# Designing a minibinder against a DUF177 protein

The target is a DUF177 domain-containing protein from Puniceispirillum.

Target sequence: MPVFSLTAELAADSIKPDATYRCKIIPSEAEIDMLLTRFDYIAVNDLVAELKIRKVARECWDVHGRLTASVVQSCVVTGEPLAESVDFTIEERYVRFFDESTSVEVDLDGVEPLKNGFIDLGEMVMQSLALAVTAWPRATDANEYVELEPVKRDHPFVGLAAIKQPNDKN

Starting binder: ERERERERERDRRRRRARREREEEEEEEQARELLRRMTKAYIERHPGESPEEIQSAAKRWAHKIERNLERRREERELRRELEEQ

Folding the sequences together gives this model.
Amino acid sequence: MPVFSLTAELAADSIKPDATYRCKIIPSEAEIDMLLTRFDYIAVNDLVAELKIRKVARECWDVHGRLTASVVQSCVVTGEPLAESVDFTIEERYVRFFDESTSVEVDLDGVEPLKNGFIDLGEMVMQSLALAVTAWPRATDANEYVELEPVKRDHPFVGLAAIKQPNDKN
Amino acid sequence: ERERERERERDRRRRRARREREEEEEEEQARELLRRMTKAYIERHPGESPEEIQSAAKRWAHKIERNLERRREERELRRELEEQ
């Protein structure tokens, strides 16, 4: 099974009609650093995407995969590092051309255009990771701990209107 | 009796306010995620036109929205299990 970095692209026409193409995507150190910077992660460890790609119809390809990783982010409340295990199922469908004139088809999820006849496997893995990682990392019920005191009992409805500045409205 | 009624009303308002804050936070985080995904895409594809970038961003926004709905459904299920 070939192993590639996030630069991986697959020529869609290289996939035989009744065969399954298999590969792994493992980011390089530089690509990990890029992910940390772009998504504000503290660490990404053991990231592997195992992919199976097959042609399912004329000009249509399916990608099925499993993305696993350990991601560390800062808690939004305390700033402490929080580790999360990612085990995400990748399901994507690629078509050679995407019809821009049909807004309803743009709303159909899981359909991506080829780029110059290629499936951009690296981009797909990065998107999958971003979706799989909890965007709101909190220490175990950290928000709940902050709210267990009188705030839940004594605060009026005003706090909603002033989320950025809750103290401006008493 | 009137004091108990006022307490129930405050509890309902407090629960509604918490849900609204939670939803606002999720929407802010979803917008931030879309910004980060779009920025990462532009950096990997410096020659793409604004139209291609916008098309990609619309597809990501849709994926983010479905993920947000899934998370809300999971949160509702968790609340139901805790009431058992």

All structures and binding outcomes here are computed predictions, not experimental measurements.

## Charged side chains along the helices

Q: What do R16V, R44H and K63R do to the starting binder, our first reference?

A: Predicted affinity decreases sharply, and the substitutions are dropped. In the reference, R16 makes no lasting contact, R44 forms salt bridges with target D120 and E123, and K63 with target E92 and E112. The variant cannot be placed reliably, so no single substitution can be blamed.

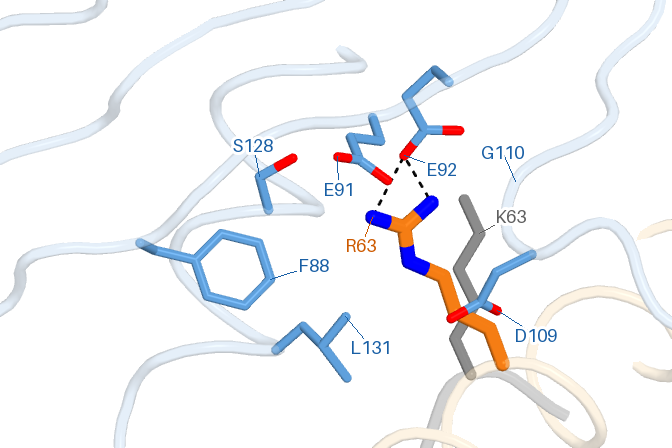
K63R near target E92 and L131, with the old side chain gray, the new one orange and target residues blue. Here and below, any dashes link polar atoms that lie close in one sampled model; some don't hold up in repeat predictions, and the text doesn't count them.

Q: How does R71Q, in helix 2, fare?

A: Predicted binding is essentially unchanged, so the reference stays. Arginine rests against target W136, whereas glutamine only grazes target L131, T134 and A135. That ring contact seems dispensable here.

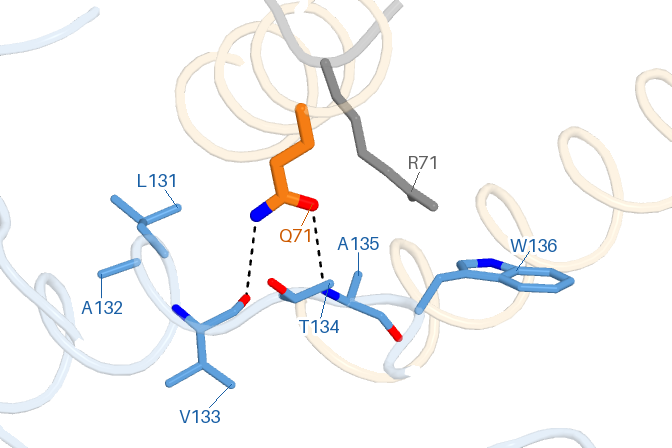
R71Q beside target L131, T134, A135 and W136.

Q: What about A17E with R44S?

A: Computed binding holds about level, and neither is kept. Position 17 stays off the target. Serine gives up R44's salt bridges and just brushes target R38, while binder E43 loses its own bridge to that residue. A new hydrogen bond from binder S55 to target E100 may partly compensate.

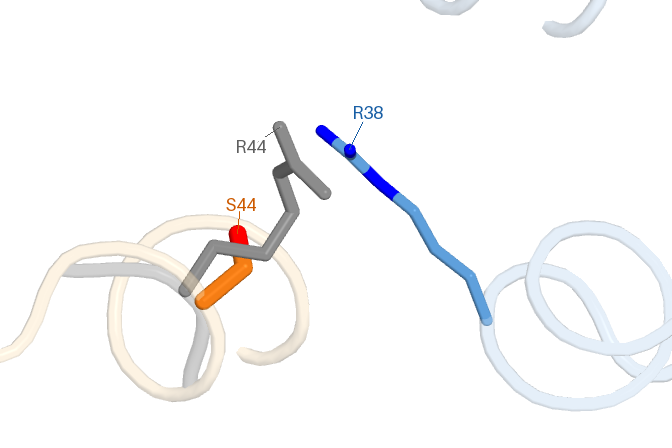
R44S near target R38, with the old binder overlaid on the new pose.

Q: Does reversing a charge with R18E matter?

A: Predicted affinity hardly moves, and R18 remains. Neither side chain holds a contact with the target, which probably explains the tolerance.

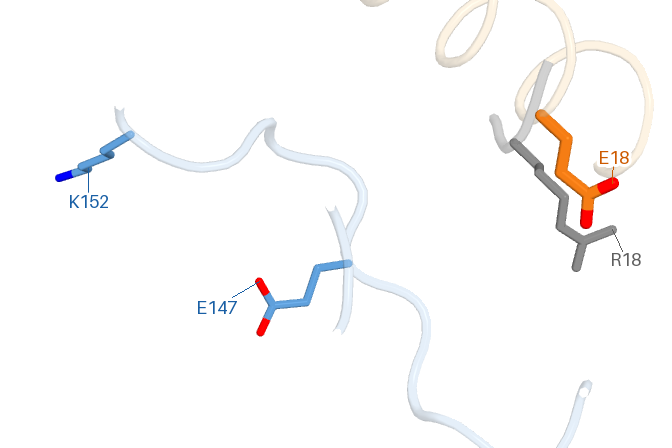
R18E with target E147 and K152.

Q: And the nearby reversal R16D?

A: This step leaves predicted binding about the same and is not adopted. Position 16 lacks a lasting contact either way, which hints that step 1's trouble lay at binder position 44 or 63.

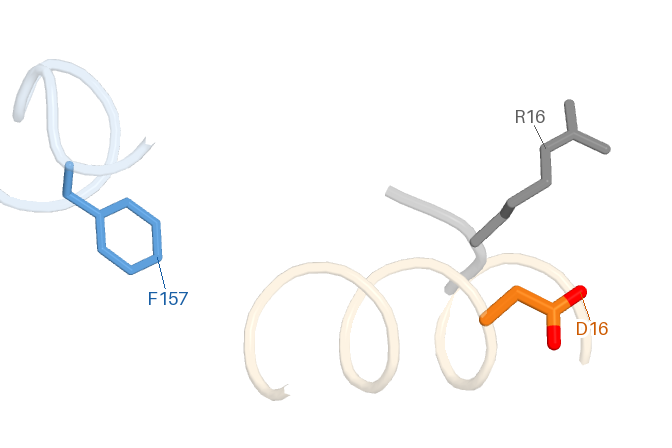
R16D with target F157.

## The loop and the neighboring helices

Q: What follows from E22L and H45Y?

A: Computed binding goes up, and this becomes the reference. Leucine reaches target W136, where glutamate had no stable contact. In the loop, tyrosine retains histidine's hydrogen bond to target D120 and adds packing against that residue and target K115. Either gain could be responsible.

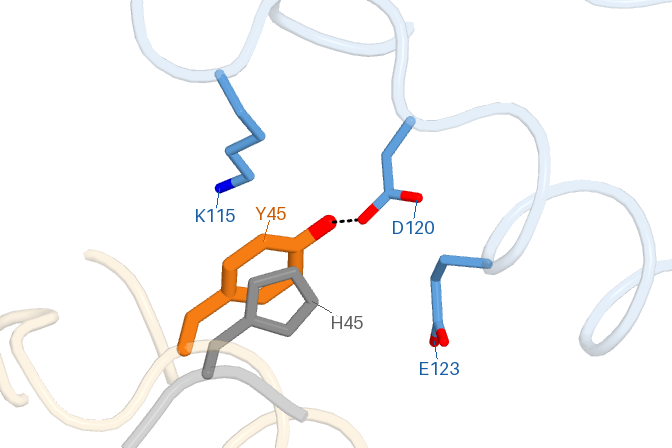
H45Y beside target K115, D120 and E123.

Q: How do R19H and R66K compare with that reference?

A: Predicted binding is roughly unchanged, and both are set aside. Position 19 stays clear of the target. Lysine loses R66's salt bridge to target D109, suggesting that this pairing contributes little.

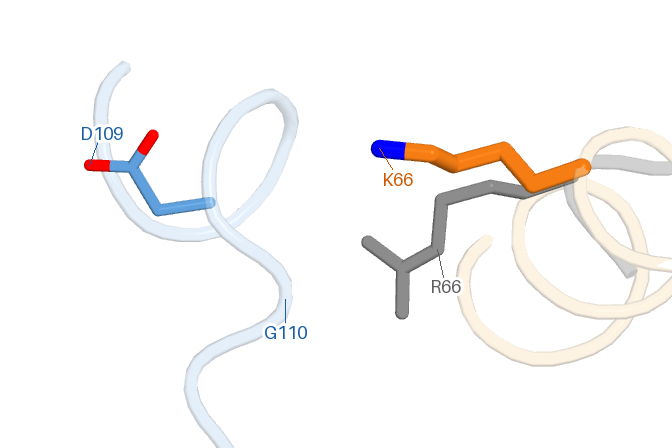
R66K near target D109 and G110.

Q: What happens with R10E, E26A and H62Y?

A: The variant is a comparable predicted binder, so the reference stands. Position 10 makes no contact, and alanine removes E26's packing on target W136. Tyrosine trades H62's hydrogen bond to target D109 for packing on target G110, while still touching D109. Gains and losses may cancel.

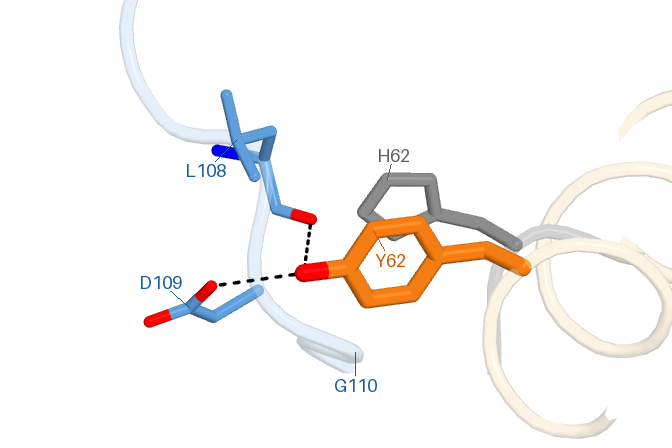
H62Y near target L108, D109 and G110, with the old binder overlaid on the new pose.

Q: What does I64L do on its own?

A: It is predicted to stabilize the complex and is carried forward. Isoleucine only skims target L131, whereas leucine packs against it. Branching one carbon farther from the backbone probably lets the same nonpolar bulk fit better. As the pose adjusts, binder W60 also gains contact with target A130.

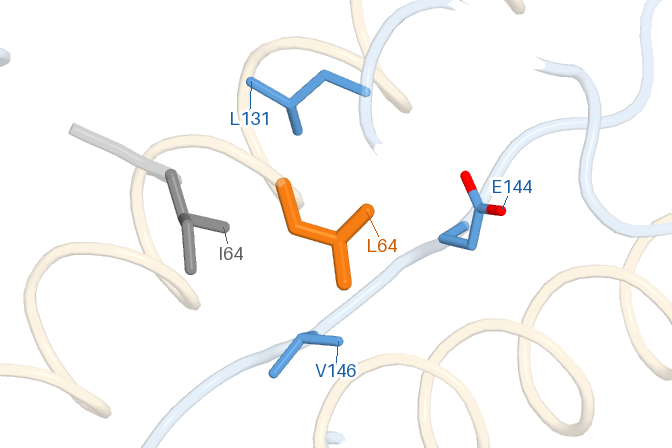
I64L with target L131, E144 and V146.

## Around target Q127, K115 and W136

Q: What is the effect of L34I with M37R?

A: Computed binding goes down, and the pair is discarded. Position 34 has no lasting contact in either form. M37 lies against target F39 and Q127; arginine leaves F39, hydrogen-bonds to Q127 and bridges to target E123, in a different pose. The new polar bonds may not repay the lost nonpolar packing.

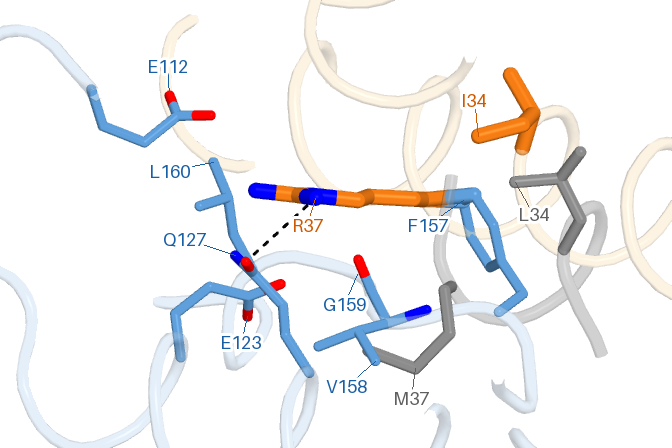
M37R and L34I, with target residues including E112, E123 and Q127.

Q: Where do E27Y, Q29D and R59F lead?

A: They give a far poorer predicted binder with no dependable pose, so none is kept. In the reference, E27 is off the interface, Q29 touches target A135 and W136, and R59 packs on target F98 and P113 while pairing with E112. Phenylalanine cannot form that salt bridge, but its share of the damage is unknown.

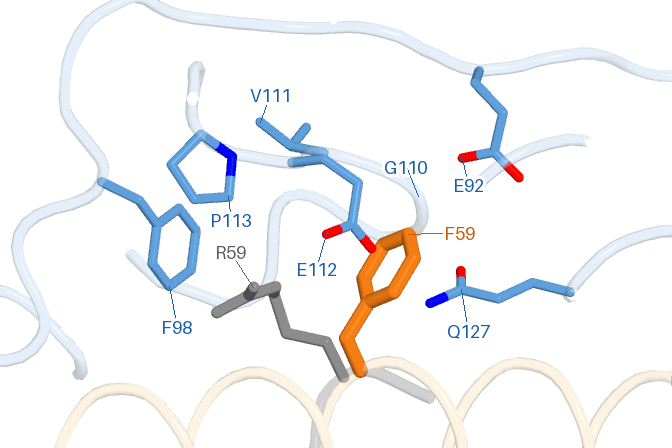
R59F near target F98, E112 and P113, with the variant overlaid on the earlier pose.

Q: How about E23S and Y45E?

A: Predicted binding is greatly reduced, and the reference is retained. Position 23 makes no contact before or after. Glutamate gains a salt bridge to target K115 but loses tyrosine's packing and its hydrogen bond to target D120. An acid probably sits badly near D120, where both histidine and tyrosine can donate a hydrogen bond.

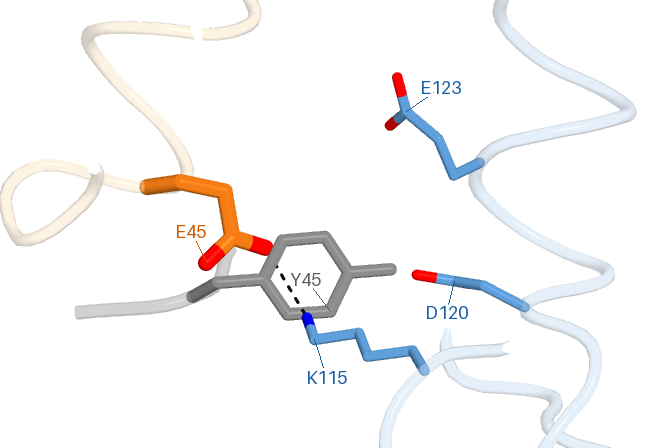
Y45E beside target K115, D120 and E123.

Q: What comes of E25L, W60L and N67E?

A: Predicted affinity increases, and all three enter the reference. Position 25 loses its faint touch on target W136. L60 keeps only target Q127 of tryptophan's partners, releasing A130 and L131. E67 exchanges asparagine's backbone hydrogen bond at target L131 for packing on W136.

The pose also shifts, bringing binder A30 onto target W136 and binder E32 onto target P137 and R138. This reseating may explain the gain, though no substitution is isolated.

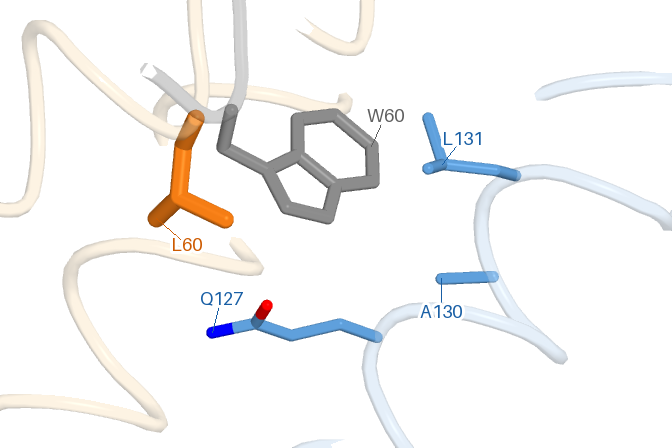
W60L beside target Q127, A130 and L131.

## The target's acidic patches

Q: What do E5P, R10E and R44Y do?

A: Computed binding falls steeply, and they are dropped. Positions 5 and 10 stay off the target, although proline may disturb helix 1. Tyrosine packs on target R38 and M126 but forfeits R44's bridges to target D120 and E123. Serine lost those with little consequence in step 3, so tyrosine's bulk or the proline may matter more.

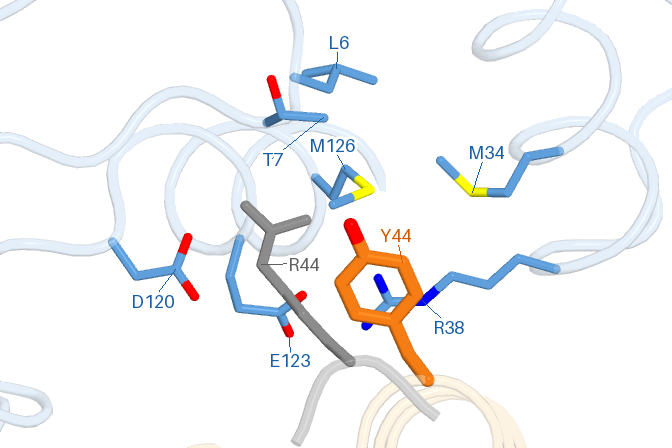
R44Y among target R38, D120, E123 and M126.

Q: How does the binder take E32K with K63H?

A: The pair is predicted to destabilize the complex severely, leaving no reliable pose, and is rejected. E32 lies against target P137, R138 and A139, where lysine might be repelled by the arginine. Histidine, shorter and mostly neutral, is unlikely to reproduce K63's bridges to target E92 and E112. Either could be at fault.

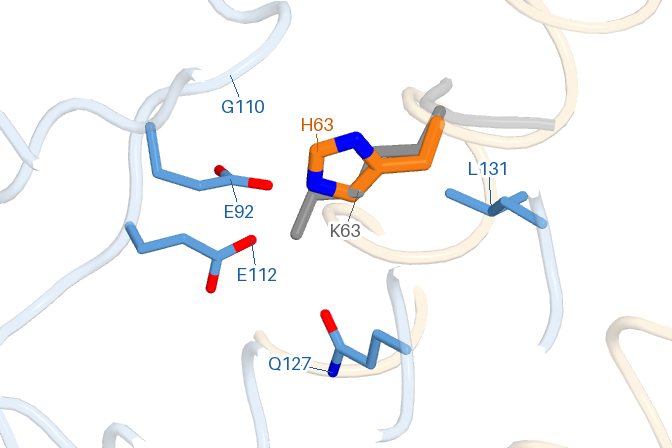
K63H near target E92, E112, Q127 and L131, with the variant overlaid on the earlier pose.

Q: What results from E3M, H62Y and R66K?

A: Predicted binding is about unchanged, and the reference stays. Position 3 makes no contact. Y62 touches target D109 and G110 instead of L108 and D109, while K66 lets go of D109. As in steps 7 and 8, this edge appears tolerant.

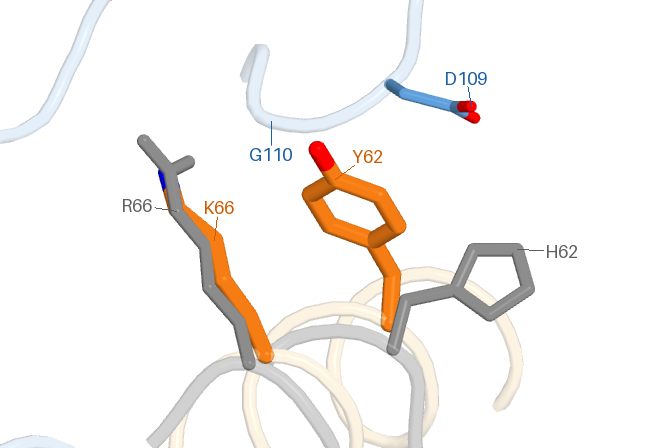
H62Y and R66K near target D109 and G110, with the old binder overlaid on the new pose.

## What the target wants

The best design comes from step 13 and carries E22L, E25L, H45Y, W60L, I64L and N67E. It is a far better predicted binder than the start, with a confidently modelled interface.

Final binder: ERERERERERDRRRRRARRERLEELEEEQARELLRRMTKAYIERYPGESPEEIQSAAKRLAHKLERELERRREERELRRELEEQ

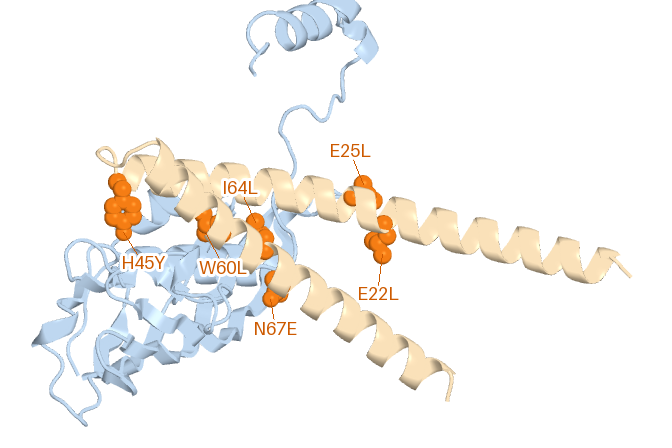
The final complex, with the target pale blue, the binder pale orange and side chains that differ from the start as orange spheres.

The predictions favor nonpolar packing across target F39, A130, L131 and W136, supplied by binder A30, L33, M37, L64 and L68. Leucine at 64 is the only gain traced to a single substitution. At binder position 45, they favor a ring that packs on target K115 and donates a hydrogen bond to D120.

Around this core, the models favor keeping binder K63 and R59 opposite the acidic patch of target E92 and E112, along with binder Q29 and E32 near target W136 to R138. Every variant altering these fares badly, though always with other substitutions present. Binder R44 complements target D120 and E123, yet serine is tolerated there.

The predictions argue against an acid at binder position 45 and arginine at 37, and suggest caution with rings at 44. Extra salt bridges do not guarantee better computed binding, and the changes tried at binder positions 17 to 19, 62 and 66 offer little.